User: The target is RNA 2',3'-cyclic phosphodiesterase from Carboxydocella.

Target sequence: MRLFLGLWLPGQWRERLAGLEVPCPGVKWVEKENLHLTLRFLGEVDEKSLPSLQKHLASISLSPFTLQSSGPGAFPDRLAPRVLWWGVRGRTERDSQRLFQLKTEVDEALSRWGMAPEARGWRPHITLARVKEGARVYWPPQQNILLPPWPVTGFALIASTLTAQGPIYRNLCEFSLSGQEEKKG

Starting nanobody, numbered sequentially: QVQLVESGGGLVQAGGSLRLSCAASGRTISDYDIGWFRQAQGKEREFVATINGFFGSTYYTNSVKGRFTISRDDATNTVYLQMNSLKPEDTAIYYCAAKLVTSDEPSTDEKDYDYWGQGTQVTVSS

A model of the two together, with the target as the first chain:
Amino acid sequence: MRLFLGLWLPGQWRERLAGLEVPCPGVKWVEKENLHLTLRFLGEVDEKSLPSLQKHLASISLSPFTLQSSGPGAFPDRLAPRVLWWGVRGRTERDSQRLFQLKTEVDEALSRWGMAPEARGWRPHITLARVKEGARVYWPPQQNILLPPWPVTGFALIASTLTAQGPIYRNLCEFSLSGQEEKKG
Amino acid sequence: QVQLVESGGGLVQAGGSLRLSCAASGRTISDYDIGWFRQAQGKEREFVATINGFFGSTYYTNSVKGRFTISRDDATNTVYLQMNSLKPEDTAIYYCAAKLVTSDEPSTDEKDYDYWGQGTQVTVSS
């Protein structure tokens, strides 16, 4: 099974980001129901390994946190982009620390399960579109969009199946973050 | 044009460790998927590990998951492959390769890679 770990968007985030789509030749927009923030790609995972994987991921203990928009982006640049994306960061510095701590704890749980951690330099983002070489694209959007605070109370293990019409994602399970808050220092 | 030079190969006993380096020049590694591929004598070249230079996503072939770690250092424009718990079947010439980033998932297909180093030999004795 092809698996990844991610965060599904709240409804208003999903609706507003999907609403940025401008149909253009050579631009393949991610379907609204597929929009997510990737924590980790797992690749092909043997179905027999799923109970062990889930057990290690369930051991993660981290307080909930809140995300906010950091705005539109493009790679390699806005003049000739290949990837259109939307940036995400913590609402506060503490929330940003918790976001990156979640990534670290995911990688450590996967390491105990038997998968090497990812390198430093993870960039939290939501991929919106992939652009063929030479395609003309109108990016970033002209209007500012307002995105509400995004409370994160858990993360998901997601199966990906490629079809002729693009990927189909299926939730295998969700992992709740604990409700215990840290003292603010 | 990005140019790639591998180093860090050598002879090691089974169970040992090596770290390979892929030093890039001419362009920043942050614009590329950087992959490691290997070719054992008499075999086809195969994918080992890759890292997306911009988004940081990684993939590993199943036989090296949990033993090998790909990483990068933007300050030195270098990608590393830390190889632990080495086995005789890891013996091969290891190649570093680059392709321009076109997705947030790095490519595992060697045909997508345009720029190649000359390779470094890794030999694991029993």

Model: All structures and binding outcomes here are predictions from computer models, not measurements.

User: What does T102G do in the binder's CDR3?

Model: T102 only grazes the target's R82 and V83. The variant is predicted to bind about as tightly, so the starting design remains the current lead. Glycine brushes those residues and R130, suggesting that the threonine side chain contributes little.

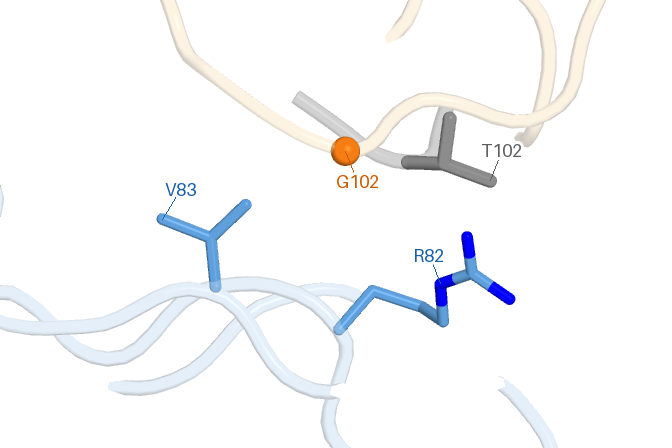
T102G near target R82 and V83, with the old side chain gray, the new one orange and target residues blue. The close-ups each come from a single predicted structure, whose polar contacts are dashed; the text follows the consensus of the predictions, so the two can differ.

User: What about V101A next door?

Model: V101 rests against the target's F75. The mutant is predicted to bind more tightly and becomes the current lead. Alanine keeps that contact, and the backbones of binder A101 and D31 gain hydrogen bonds to target R82. The smaller side chain may let the loop settle closer.

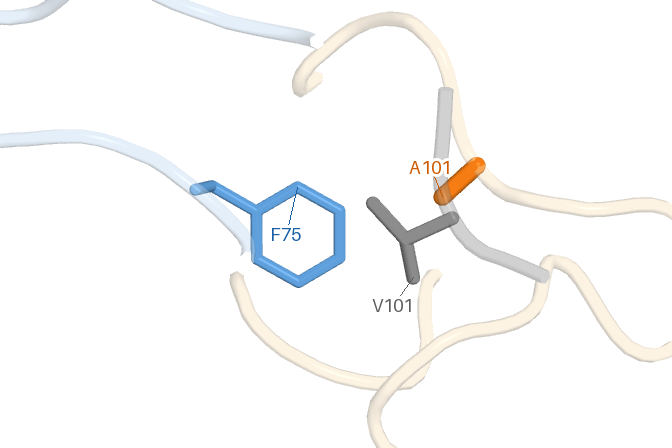
V101A beside target F75.

User: And F55Y+Y59V in CDR2?

Model: F55 packs against target F75, W85 and H125, while Y59 touches F41 and G43 and hydrogen-bonds to R2. Predicted binding is much weaker, with no reliable pose. An added hydroxyl may not suit the aromatic patch, or valine may be too short, but the effects cannot be separated.

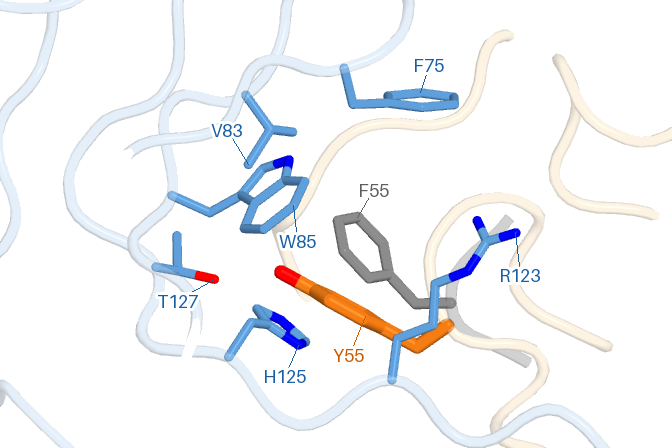
F55Y overlaid on the earlier pose, with target F75, V83, W85, R123, H125 and T127.

User: How does F54E fare?

Model: The binder's F54 lies against target F75 and R123, and its backbone hydrogen-bonds to R123. This variant is predicted to bind far more weakly and finds no dependable placement. Glutamate could in principle pair with the arginine, but a charge probably cannot replace nonpolar packing on F75.

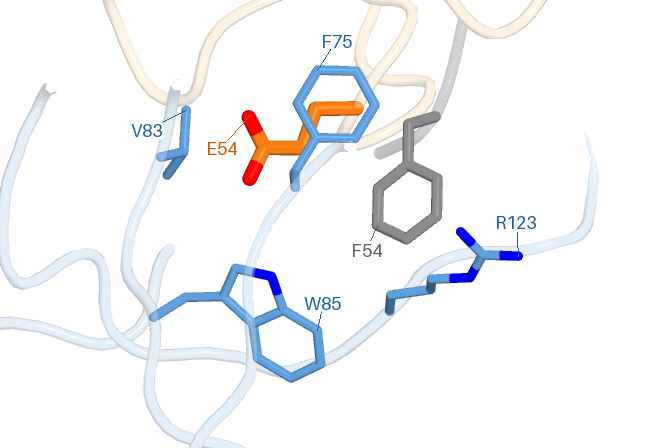
F54E overlaid on the earlier pose, with target F75, V83, W85 and R123.

User: What happens with T58I+E105W?

Model: T58 in CDR2 hydrogen-bonds to target E118 through both backbone and side chain. E105 in CDR3 forms a salt bridge with target R2 and touches F41. The pair is predicted to bind much more weakly, leaving the pose uncertain. Both mutations remove polar groups with partners, and either could be responsible.

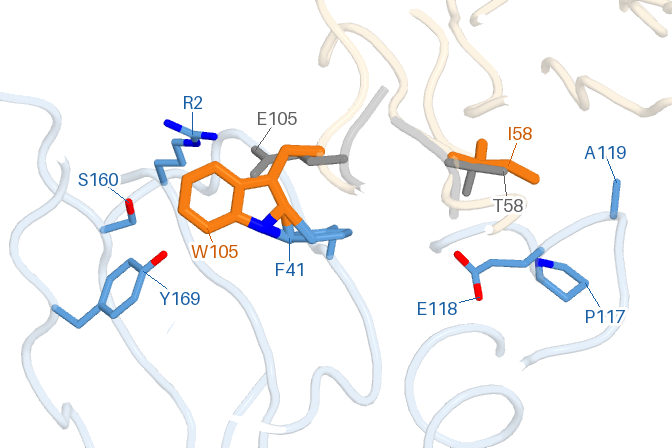
T58I+E105W with target R2, F41, P117, E118, A119, S160 and Y169.

User: And S103Y?

Model: The binder's S103 sits against target R130 and hydrogen-bonds to it. With tyrosine, binding is predicted to be far weaker, and no convincing pose emerges. The ring probably needs more room than this site offers and cannot put its hydroxyl where serine does.

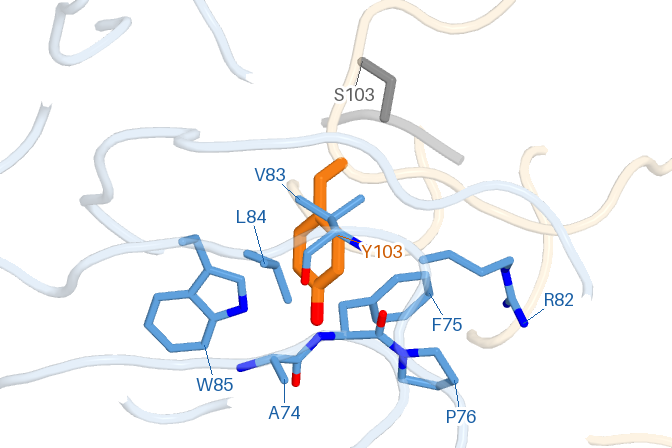
S103Y overlaid on the earlier pose, with target A74, F75, P76 and R82 through W85.

User: What does F54L+T102N do?

Model: F54 contacts target F75 and R123, while T102 skims R82, V83 and R130. The variant is predicted to bind much more tightly and becomes the current lead. The pose shifts, with L54 packing on target F75 and P76, and N102 meeting R82 and R130 and hydrogen-bonding to the V131 backbone. Binder D31 gains a salt bridge to R82, and binder Y32 and L100 reach target E133, though S57 and T58 lose their contacts. Leucine may preserve the nonpolar packing while allowing a better fit, but this step isolates neither mutation.

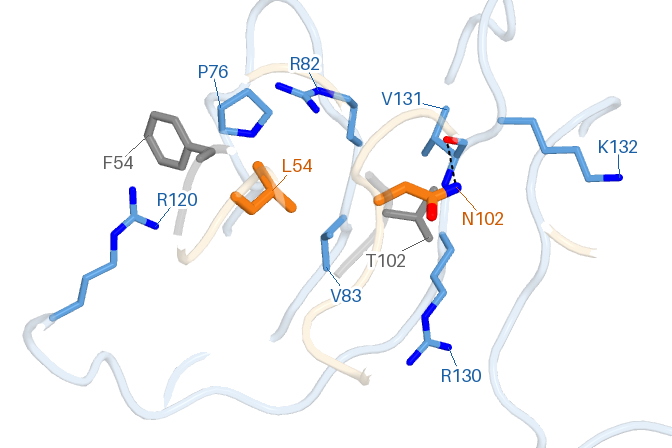
F54L+T102N with the old binder overlaid on the new pose, near target P76, R82, V83, R120 and R130 through K132.

User: How about S103E?

Model: S103 still touches and hydrogen-bonds to target R130. The mutant is predicted to bind far more weakly. Glutamate lies against R130 without a hydrogen bond or salt bridge, and binder A101 loses its bond to R82. Together with S103Y, this suggests that the position needs a small side chain.

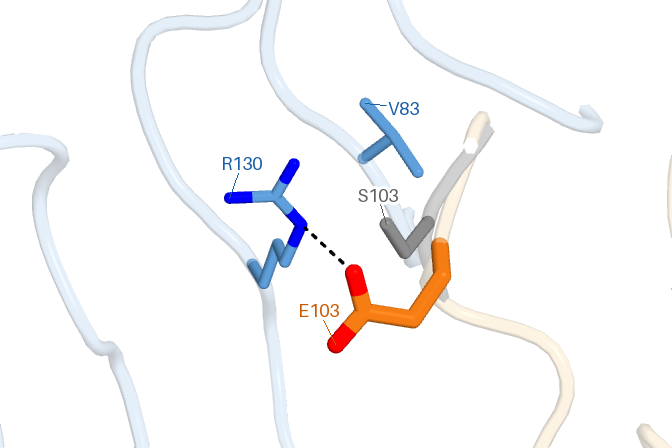
S103E with target V83 and R130.

User: And D31H in CDR1?

Model: D31 holds target R82 with a salt bridge and a backbone hydrogen bond. The prediction is much weaker binding. Histidine packs on target F75 and P76 instead, while binder L54 loses P76 and F55 loses F75. Ring packing apparently cannot make up for the lost charge pair.

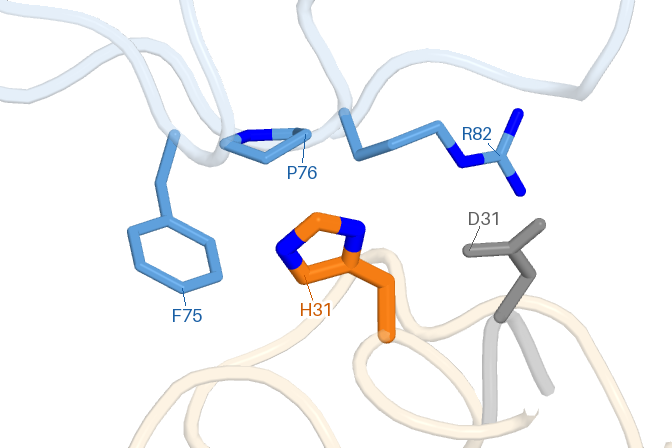
D31H with target F75, P76 and R82.

User: What comes of Y32S+E105A?

Model: Y32 in CDR1 hydrogen-bonds to target E133. E105 now forms salt bridges with target R2 and R130, hydrogen-bonds to Y169 and touches F41. The double mutant is predicted to bind far more weakly. S32 makes no lasting contact, and A105 retains only F41. The lost salt bridges are a plausible cause, though Y32S may contribute.

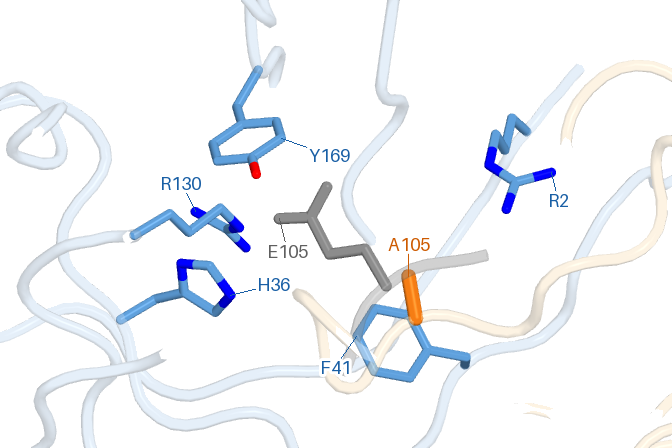
E105A with target R2, H36, F41, R130 and Y169.

User: What about Y59I?

Model: The binder's Y59 lies across target F41, L42 and G43. This variant is predicted to bind more tightly and takes over as the current lead. Isoleucine touches only F41, and the pose shifts again. Binder S57 regains F41, the T58 backbone bonds to E118 again, and framework Y60 meets target A116, while the E133 and P76 contacts go. A more compact hydrophobic side chain may let this stretch sit closer.

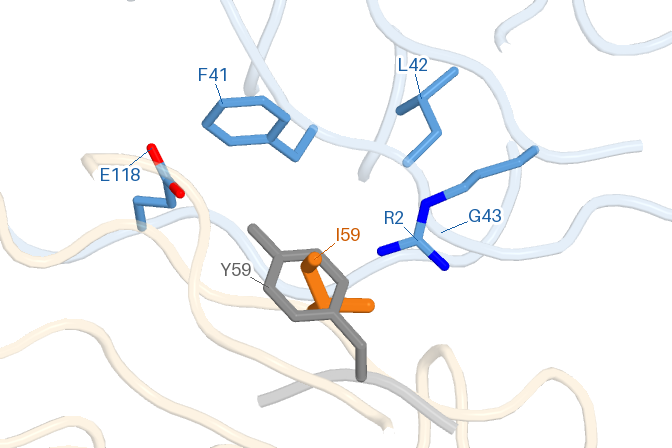
Y59I with target R2, F41, L42, G43 and E118.

User: And L100D in CDR3?

Model: L100 leans on target R82. With aspartate, the design is predicted to bind more weakly. D100 forms a salt bridge with R82 but sits near the like-charged target E133, and binder D31 and A101 lose their bonds to R82. The new pairing seems to displace more than it supplies.

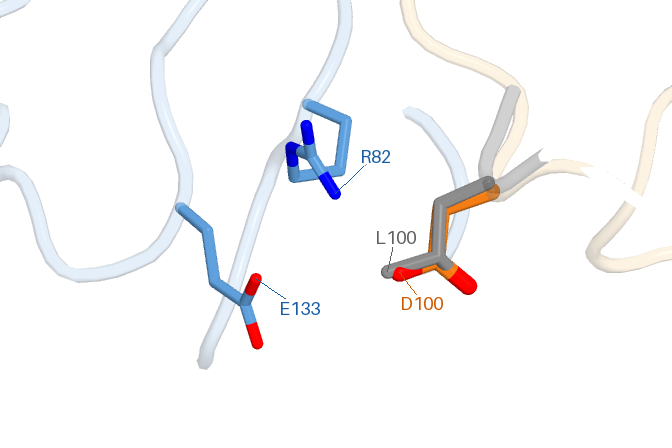
L100D with target R82 and E133.

User: How does G56E+E105L fare?

Model: G56 in CDR2 only brushes target E118, while E105 pairs with R2 and touches F41. Binding is predicted to be much weaker, and the models give no trustworthy pose. Leucine cannot form the salt bridge, and E56 could repel E118, so either mutation may be at fault.

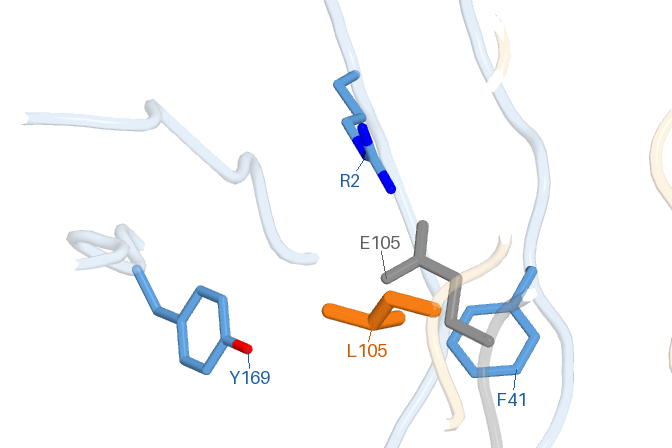
E105L with target R2, F41 and Y169.

User: What does reverting with N102T do?

Model: In the current lead, N102 makes only glancing contact with target R82, V83 and R130. Predicted binding is about the same, so N102 stays. Threonine grazes the same residues. This suggests that F54L supplied most of the earlier gain, although the pose has changed since.

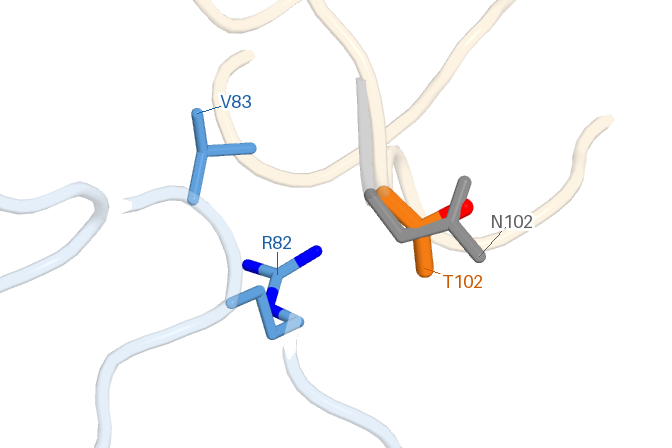
N102T with target R82 and V83.

User: And G53L+I59V in CDR2?

Model: G53 is just in reach of target F75, and I59 packs against F41. The pair is predicted to bind more weakly. L53 finds no stable contact, and V59 only skims F41 and G43. Valine may be too short, but replacing glycine could also disturb the loop.

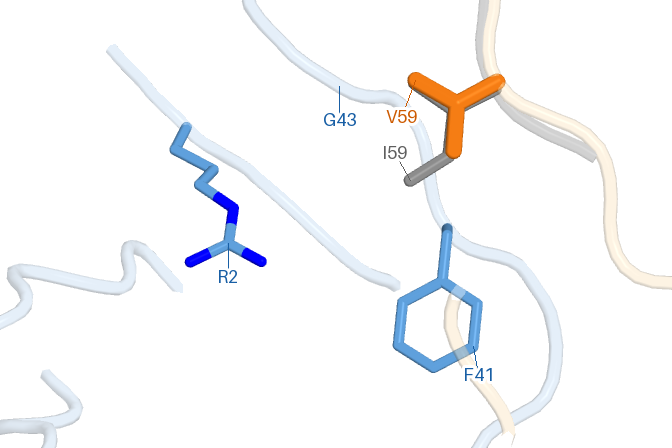
I59V with target R2, F41 and G43.

User: Which design is best overall?

Model: The one carrying F54L+Y59I+V101A+T102N. It has a confidently modelled interface and is predicted to bind much more tightly than the starting design.

Its sequence is: QVQLVESGGGLVQAGGSLRLSCAASGRTISDYDIGWFRQAQGKEREFVATINGLFGSTIYTNSVKGRFTISRDDATNTVYLQMNSLKPEDTAIYYCAAKLANSDEPSTDEKDYDYWGQGTQVTVSS

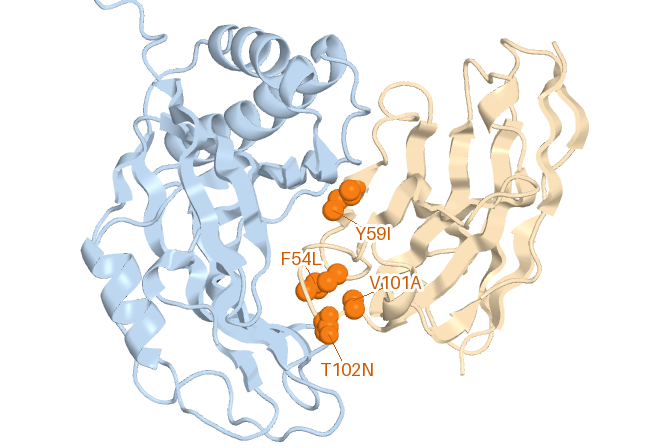
The whole final complex, with the target pale blue, the binder pale orange and side chains that differ from the start as orange spheres.

User: What does this target want from a binder?

Model: The predictions favor compact nonpolar side chains against the target's exposed phenylalanines: binder L54 and A101 on F75, and I59 on F41. Binder F55 covers target W85, R123 and H125, while the T58 backbone and framework Y60 and K65 add contacts.

They also favor acids at particular binder positions: D31 for target R82, E105 for R2, and D104 for R130, H125 and T127. D104 is never varied and E105 changes only in pairs, so their individual importance is inferred. Binder position 103 suits a small hydrogen-bonding serine, position 100 prefers leucine, and position 102 is tolerant.

The predictions argue against bulk at 103, against giving up the existing salt bridges, and against adding acids at 54, 100 or 103 just because a target arginine is nearby.